# A minibinder against a DUF1491 family protein

The binder covers a mixed surface on a DUF1491 family protein from an uncultured Roseobacter species. Part of it is a helix bearing charged and aliphatic side chains. Beside the helix runs a hydrophobic strand that leads into a loop, and neighbouring strands add a patch of glutamates. All structures and binding outcomes described here come from computation, with no experimental measurement behind them.

Target sequence: MARLTARFWIDAYLARLRTQDIPAFIVTHGDDTAGSVLVKVNQLDGQATVYQRSYNLLDDKQSWAILEQGDEVQVDASIARQRGFDPDIWVVEVEDRQGRHLLDQPGMA

Starting binder, 78 residues: MSISVLASRKKGNKYSLNLEVDGEMEWYQVAIEDGRLTELSSREDYNPEIARFIVDYLRENYGADSGSDYRQLRFRRQ

Co-folded model of the target and the binder:
Amino acid sequence: MARLTARFWIDAYLARLRTQDIPAFIVTHGDDTAGSVLVKVNQLDGQATVYQRSYNLLDDKQSWAILEQGDEVQVDASIARQRGFDPDIWVVEVEDRQGRHLLDQPGMA
Amino acid sequence: MSISVLASRKKGNKYSLNLEVDGEMEWYQVAIEDGRLTELSSREDYNPEIARFIVDYLRENYGADSGSDYRQLRFRRQ
Repeated sequence: MARLTARFWIDAYLARLRTQDIPAFIVTHGDDTAGSVLVKVNQLDGQATVYQRSYNLLDDKQSWAILEQGDEVQVDASIARQRGFDPDIWVVEVEDRQGRHLLDQPGMA
Repeated sequence: MSISVLASRKKGNKYSLNLEVDGEMEWYQVAIEDGRLTELSSREDYNPEIARFIVDYLRENYGADSGSDYRQLRFRRQ
């Protein structure tokens, strides 16, 4: 099965979130084809978490791992550092009071 | 042209919008300076029909008072 472009993956992810009435926004538009993706989950109470893909070289599996968690200002600073290192990076912000993000569903890695 | 709003928000000095334009998702931001809308930005090419739609939407749904015509917004392609 061919690997999805970054833009196609993000469109599918946003559509999935819409089915659960979870709003999400593109904060940073990265490279359409091969851009890495950061997902910020904003719990709307001053707390946030940002996820990045993590590869396990031993079993060749991809998963979403926490890059930073805490106050939104702290999380935003971490995201800004990543954008400074990688100008092709996408940032998607998901808003949910319960912290739902759906990244742990099958096929989302 | 068919335009609908999938999601929108106001955060800081920006409005962010996810639109569906003729069945495709597009993302837009509108900057606010001194209580006025000043700049529309997107990865898409400028389209005055979409710009007008966005300004009207923000006025109706957020009470945004641009004080200016959508044609006076700066446009920045990201």

At the outset, the binder's first strand lays A7 and R9 against target F25. Binder R9 also forms salt bridges with target E93 and E95, and binder K11 with target E72 and E93. Binder L6, M25 and W27 face the target helix, while binder R43 and E44 reach from a loop to target H29 and R7, respectively.

Each step makes one substitution in the incumbent, the best design so far, and is judged against it.

## The margin of strand 3

Step 1 makes the substitution E24R, which is expected to hurt. Binder E24 has no steady contact with the target, yet with arginine there the complex cannot be modelled with confidence. Reversing the charge may be unfavourable near target R7, though no lost contact accounts for the result. The starting design remains the incumbent.

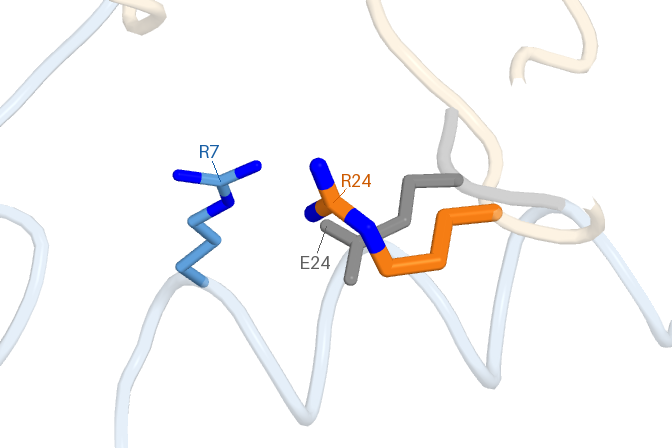
Binder E24R near target R7, with the old side chain in gray, the new one in orange and target residues in blue. These views use one predicted model apiece and draw its polar contacts as dashes; the description keeps to bonds found in a majority of the models.

## Strand 1 and the target's sheet

In step 2, S8H is expected to give a much weaker binder. The binder's serine only grazes target F25, and the histidine variant has no reliable placement on the target. A ring may be too bulky for this spot, or may disturb the strand that carries binder A7 and R9.

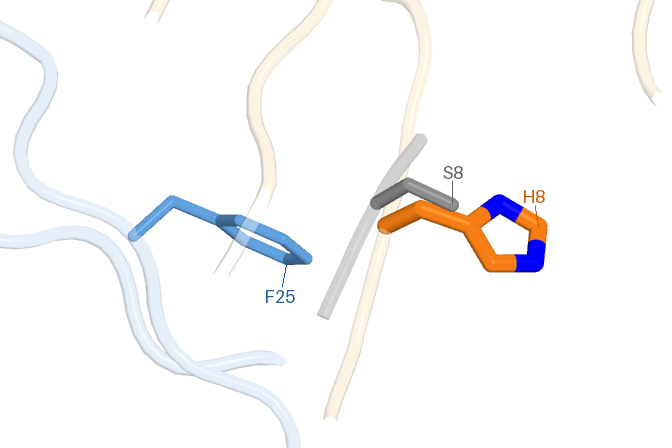
The S8H substitution beside target F25.

Step 3 tries R9Y, and it is expected to hurt badly. Binder R9 does two jobs, resting against target F25 while pairing its charge with target E93 and E95. Tyrosine could in principle stack on a phenylalanine, but it cannot form salt bridges, which may be why no convincing complex emerges.

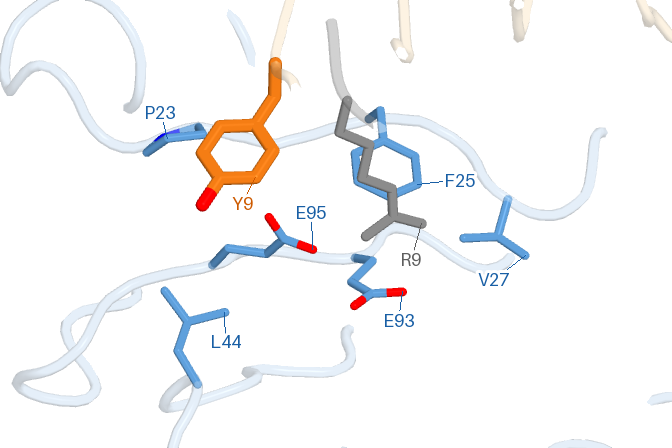
R9Y among target P23, F25, V27, L44, E93 and E95.

With A7T, step 4 is expected to yield a weaker binder. The methyl group of binder A7 sits against target F25, and the threonine variant's position on the target is uncertain. Threonine generally suits a strand, so the likelier trouble is its branched, partly polar side chain in a close hydrophobic contact.

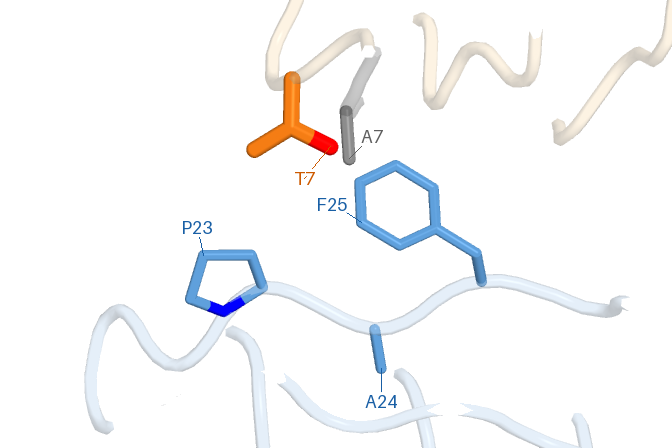
A7T next to target P23, A24 and F25.

R9L, in step 5, is expected to hurt. Leucine could supply some of the nonpolar contact that the binder's arginine makes with target F25, but it offers nothing to target E93 and E95. The penalty is smaller than with tyrosine, although here too the binding mode is unresolved. Hydrophobic contact alone appears insufficient.

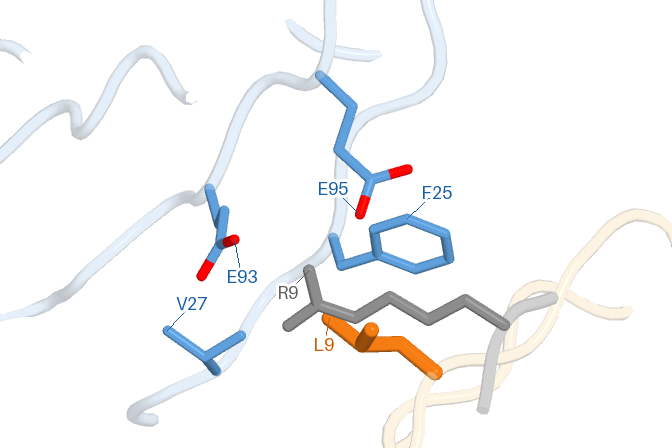
R9L with target F25, V27, E93 and E95.

Step 6 introduces R9E, and a far weaker binder is expected. The salt bridges to target E93 and E95 are no longer possible, and the binder would now present a carboxylate to an acidic patch. Repulsion is a plausible reason why the variant finds no dependable fit.

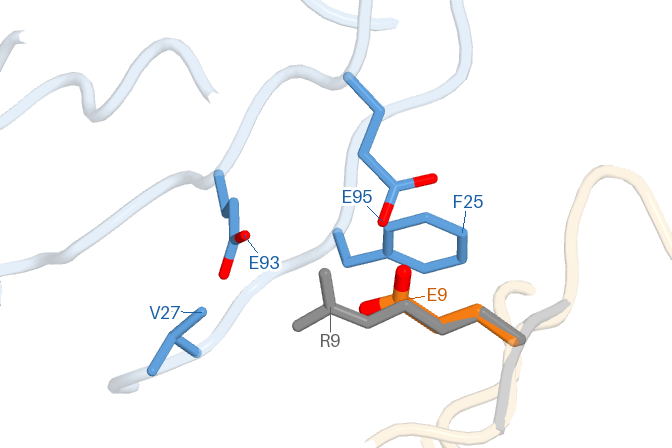
R9E laid onto the earlier design's pose, with target F25, V27, E93 and E95.

The substitution in step 7, A7G, is expected to hurt severely. Glycine removes the methyl group that meets target F25 and makes the binder's strand more flexible. Either could explain the loss of a well-defined complex. Taken with threonine, this suggests a contact that tolerates neither subtraction nor addition.

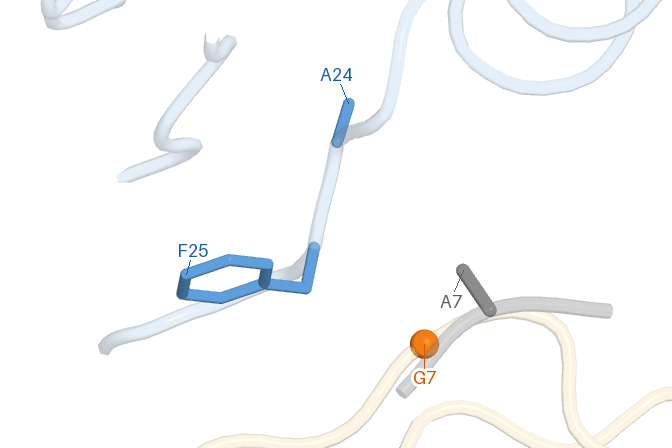
A7G alongside target A24 and F25.

Step 8 tests R9F, which is expected to make a much weaker binder. Like tyrosine, phenylalanine offers a ring to target F25 but gives up the arginine's pairing with target E93 and E95, and the model is again inconclusive about where the binder sits. The missing positive charge is common to all the replacements tried here.

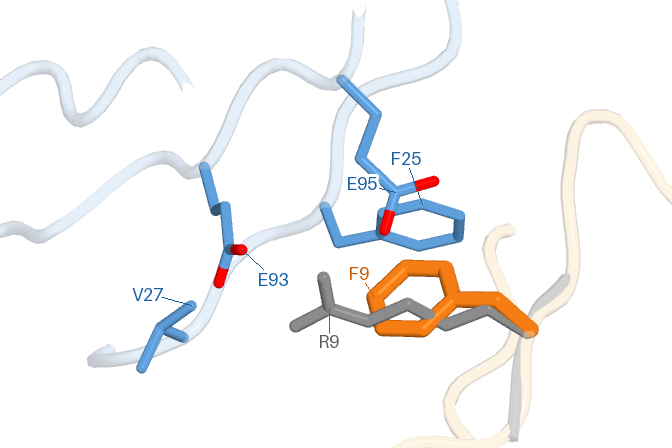
R9F superimposed on the earlier design's pose, near target F25, V27, E93 and E95.

A7I follows in step 9 and is expected to hurt greatly. Isoleucine is more hydrophobic than the binder's alanine, but the contact with target F25 gives way to an uncertain arrangement. Since it fares worse than the smaller threonine, crowding is a reasonable inference. None of the substitutions so far is kept.

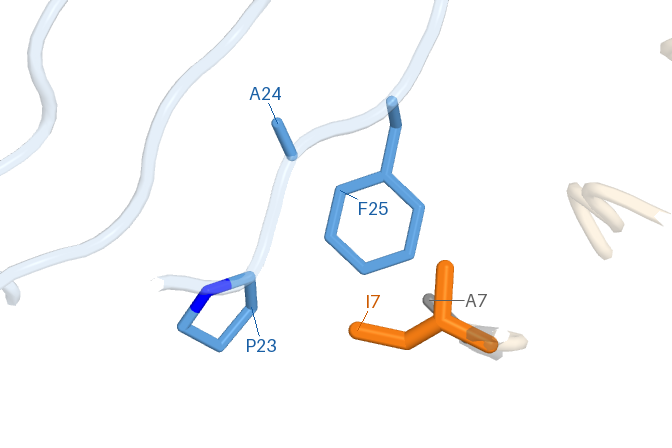
A7I beside target P23, A24 and F25.

## Strand 2 and an outlying loop

Step 10 makes S16H, which is expected to help. Binder S16 scarcely reaches target F25, whereas histidine lies against both F25 and V27 of the target. Elsewhere, binder Q29 gains a hydrogen bond to the backbone of target V27. The ring seems to cover hydrophobic surface that serine is too short to use. This variant becomes the incumbent.

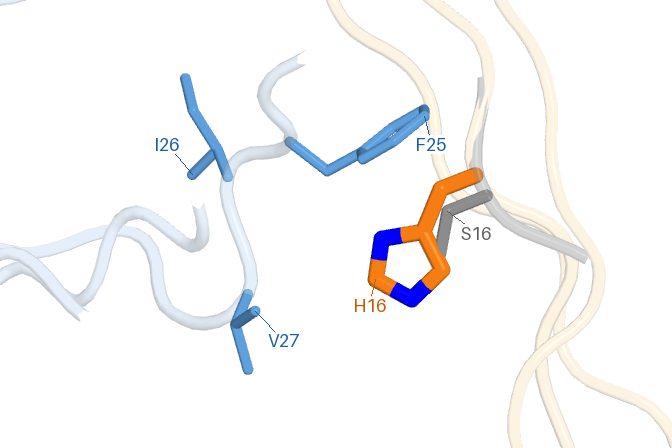
S16H with target F25, I26 and V27.

In step 11, G67S is expected to make no real difference. Neither glycine nor serine at this binder loop position holds a steady contact with the target, so the added hydroxyl has no evident role in binding. The incumbent keeps its glycine.

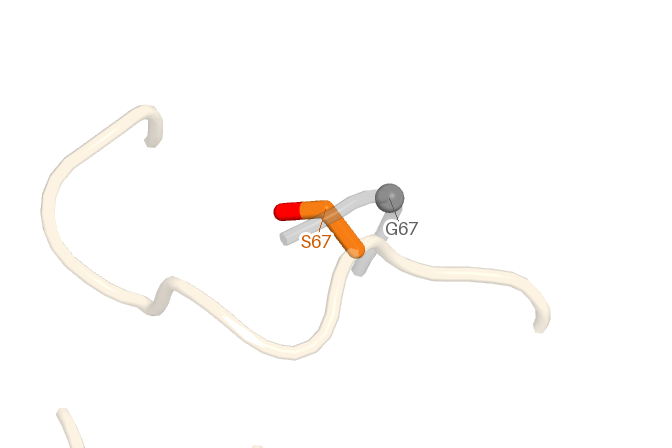
The G67S substitution, with no target residue close enough to be drawn.

## Strand 1 between helix and sheet

For L6F, in step 12, a weaker binder is expected. Binder L6 leans on target R18, whose side chain has a long nonpolar stem. Phenylalanine can pair well with arginine, but this variant does not settle into a trustworthy complex. The rigid ring may fit less easily beside the helix, and leucine stays.

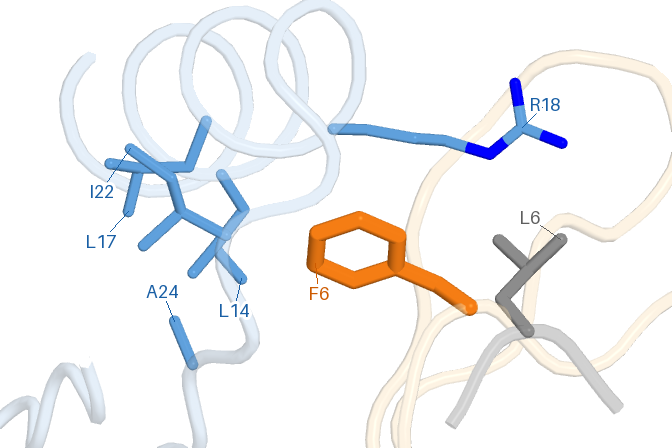
L6F near target L14, L17, R18, I22 and A24.

Step 13 applies R9E to the incumbent carrying H16, and it is expected to hurt badly. Once more the arginine's contact with target F25 and its salt bridges to target E93 and E95 give way to an ill-defined complex. The extra packing from binder H16 apparently cannot offset a reversed charge, so R9 is retained.

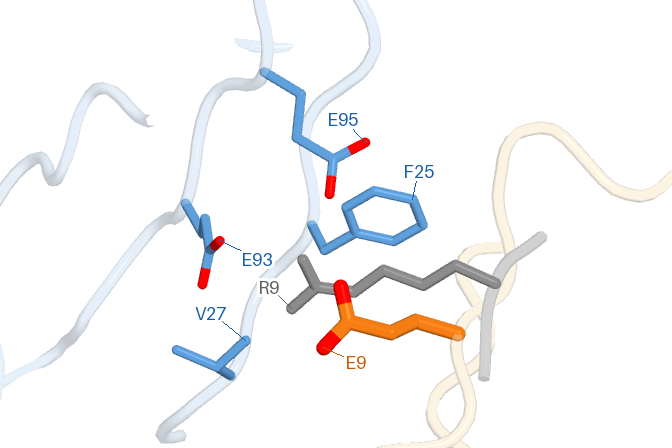
R9E with target F25, V27, E93 and E95.

## Strands 2 and 3 along the helix

Step 14 makes W27Y, and the result is expected to be a much stronger binder. In the incumbent, binder W27 touches target L14 and I26. Tyrosine keeps these contacts, also meets target R7, D11 and H29, and forms a hydrogen bond with D11. Its narrower ring and terminal hydroxyl seem well matched to a site that is partly hydrophobic and partly charged.

The surroundings adjust too. The backbone of binder M25 gains a hydrogen bond to target R7, while binder R43 gains one to the backbone of target G30 and no longer sits close to the like charge of target R7. Binder H16 loses its contact with target V27. The benefit may therefore reflect better seating of the whole region. The design with H16 and Y27 is the new incumbent.

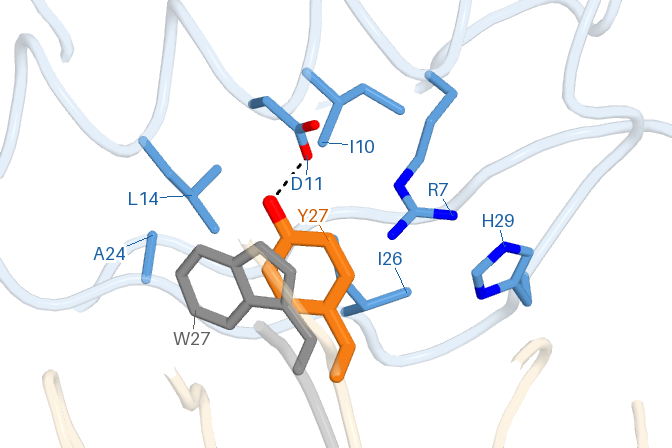
W27Y among target R7, I10, D11, L14, A24, I26 and H29.

N18W, in step 15, is expected to hurt a great deal. Binder N18 forms a hydrogen bond with the backbone of target A24 and rests against target F25, while the tryptophan variant cannot be placed reliably. A large indole probably cannot reproduce the close approach of a small amide to the target's backbone. Asparagine is kept.

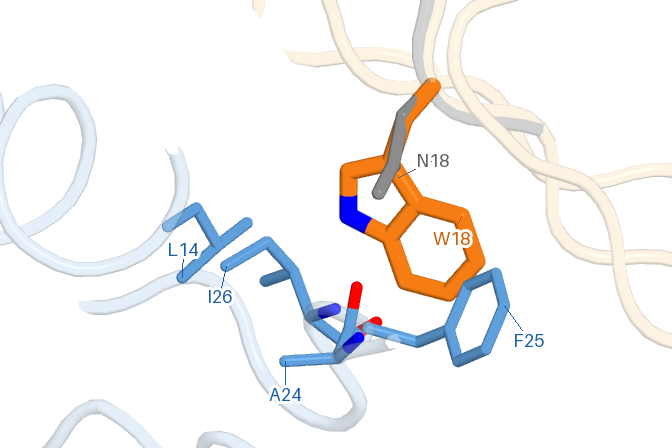
N18W laid onto the earlier design's pose, with target L14, A24, F25 and I26.

Step 16 tries M25Y, which is expected to produce a far weaker binder. Binder M25 lies against target D11 and R18, and its backbone bonds to target R7. Tyrosine retains only the R18 contact. Binder Y27 also loses touch with target R7, and binder R43 loses its bond to target G30 and again comes near the positive charge of R7. The stiff ring seems to undo much of the seating that flexible methionine allows, and the incumbent stands.

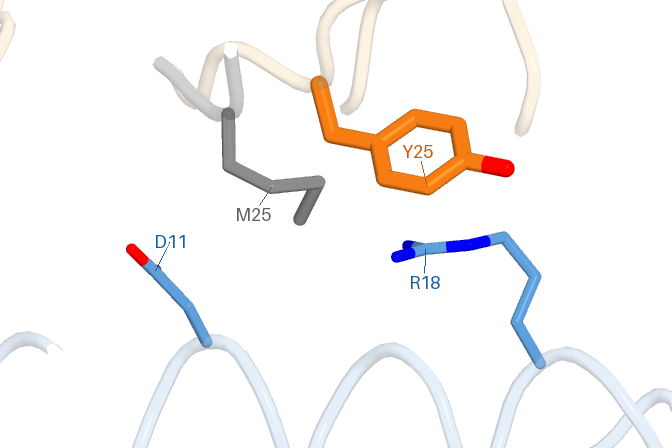
M25Y beside target D11 and R18.

## The binder's loops and strand 3

With S68A, step 17 is expected to leave binding essentially unchanged. This binder loop residue makes no lasting contact with the target as either serine or alanine, consistent with the result at neighbouring position 67. The substitution is not carried forward.

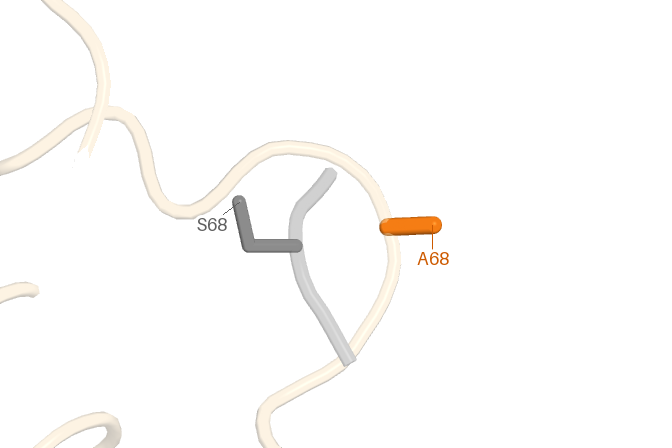
The S68A substitution, too far from the target for any of its residues to be drawn.

R43H, in step 18, is expected neither to help nor to hurt appreciably. Binder R43 packs against target H29, forms a hydrogen bond with the backbone of target G30 and makes a salt bridge with target D32. Histidine gives up the latter two interactions but still lies against H29 and adds a hydrogen bond to it. The exchange appears roughly even, and arginine remains in the incumbent.

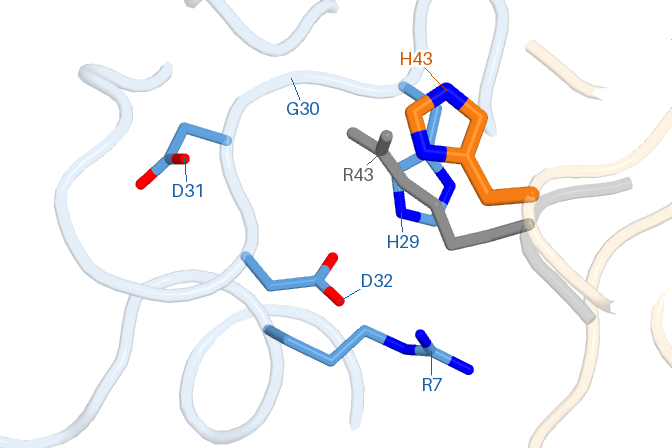
R43H with target R7, H29, G30, D31 and D32.

Step 19 makes Y27I, and a much weaker binder is expected. The binder shifts on the target: isoleucine touches target I26, T28 and H29, abandoning the tyrosine's contacts with target R7, D11 and L14, including the hydrogen bond to D11. Binder L6 leaves target R18, binder M25 loses its backbone bond to target R7, and binder N18 moves its hydrogen bond from target A24 to I26. Binder E24 also ends up near the like charge of target D32. A short aliphatic side chain seems unable to hold the helix as the aromatic residues do, so tyrosine stays.

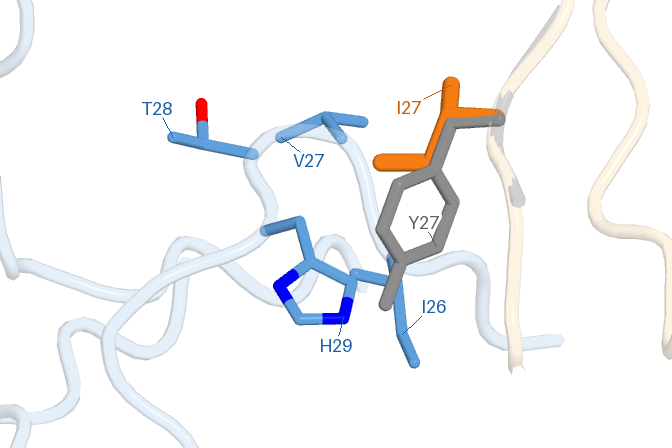
Y27I with the old binder laid onto the new pose, showing target I26, V27, T28 and H29.

## What the target wants

The best design is the one from step 14, carrying S16H and W27Y. It is expected to be a much stronger binder than the starting design, and its interface is modelled with confidence.

Final sequence: MSISVLASRKKGNKYHLNLEVDGEMEYYQVAIEDGRLTELSSREDYNPEIARFIVDYLRENYGADSGSDYRQLRFRRQ

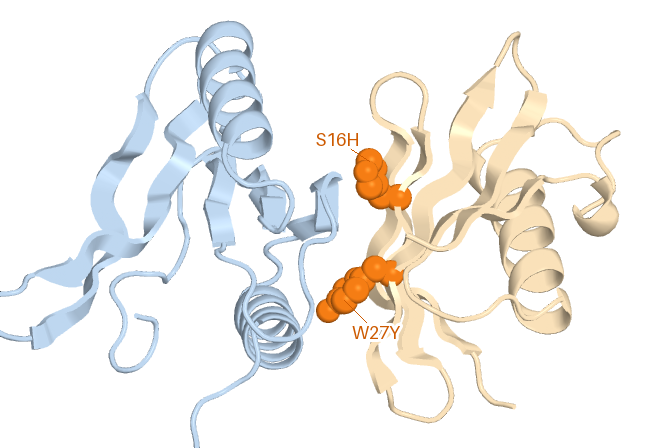
The whole final complex, with the target in pale blue, the binder in pale orange and the side chains that differ from the start as orange spheres.

Around target F25, the predictions favor a close-fitting set of binder side chains: alanine at position 7, histidine over serine at 16, and asparagine at 18, where it reaches the backbone of target A24. They favor arginine at binder position 9, which joins that packing to the acidic pair of target E93 and E95. Binder K11 and E44 add salt bridges, but neither is tested by substitution.

Along the target helix, the predictions favor tyrosine at binder position 27, with its ring against target L14 and I26 and a hydrogen bond to target D11. Leucine at binder position 6 and methionine at 25 are preferred to the aromatic replacements tried. Binder position 43 accepts either arginine or histidine against target H29, and the changes at 67 and 68 matter little.

The changes to avoid, on these predictions, are removing or reversing the charge at binder position 9, shrinking or enlarging the alanine at 7, putting arginine at 24, replacing the ring at 27 with a short branched side chain, and introducing bulky rings at 6, 8, 18 or 25.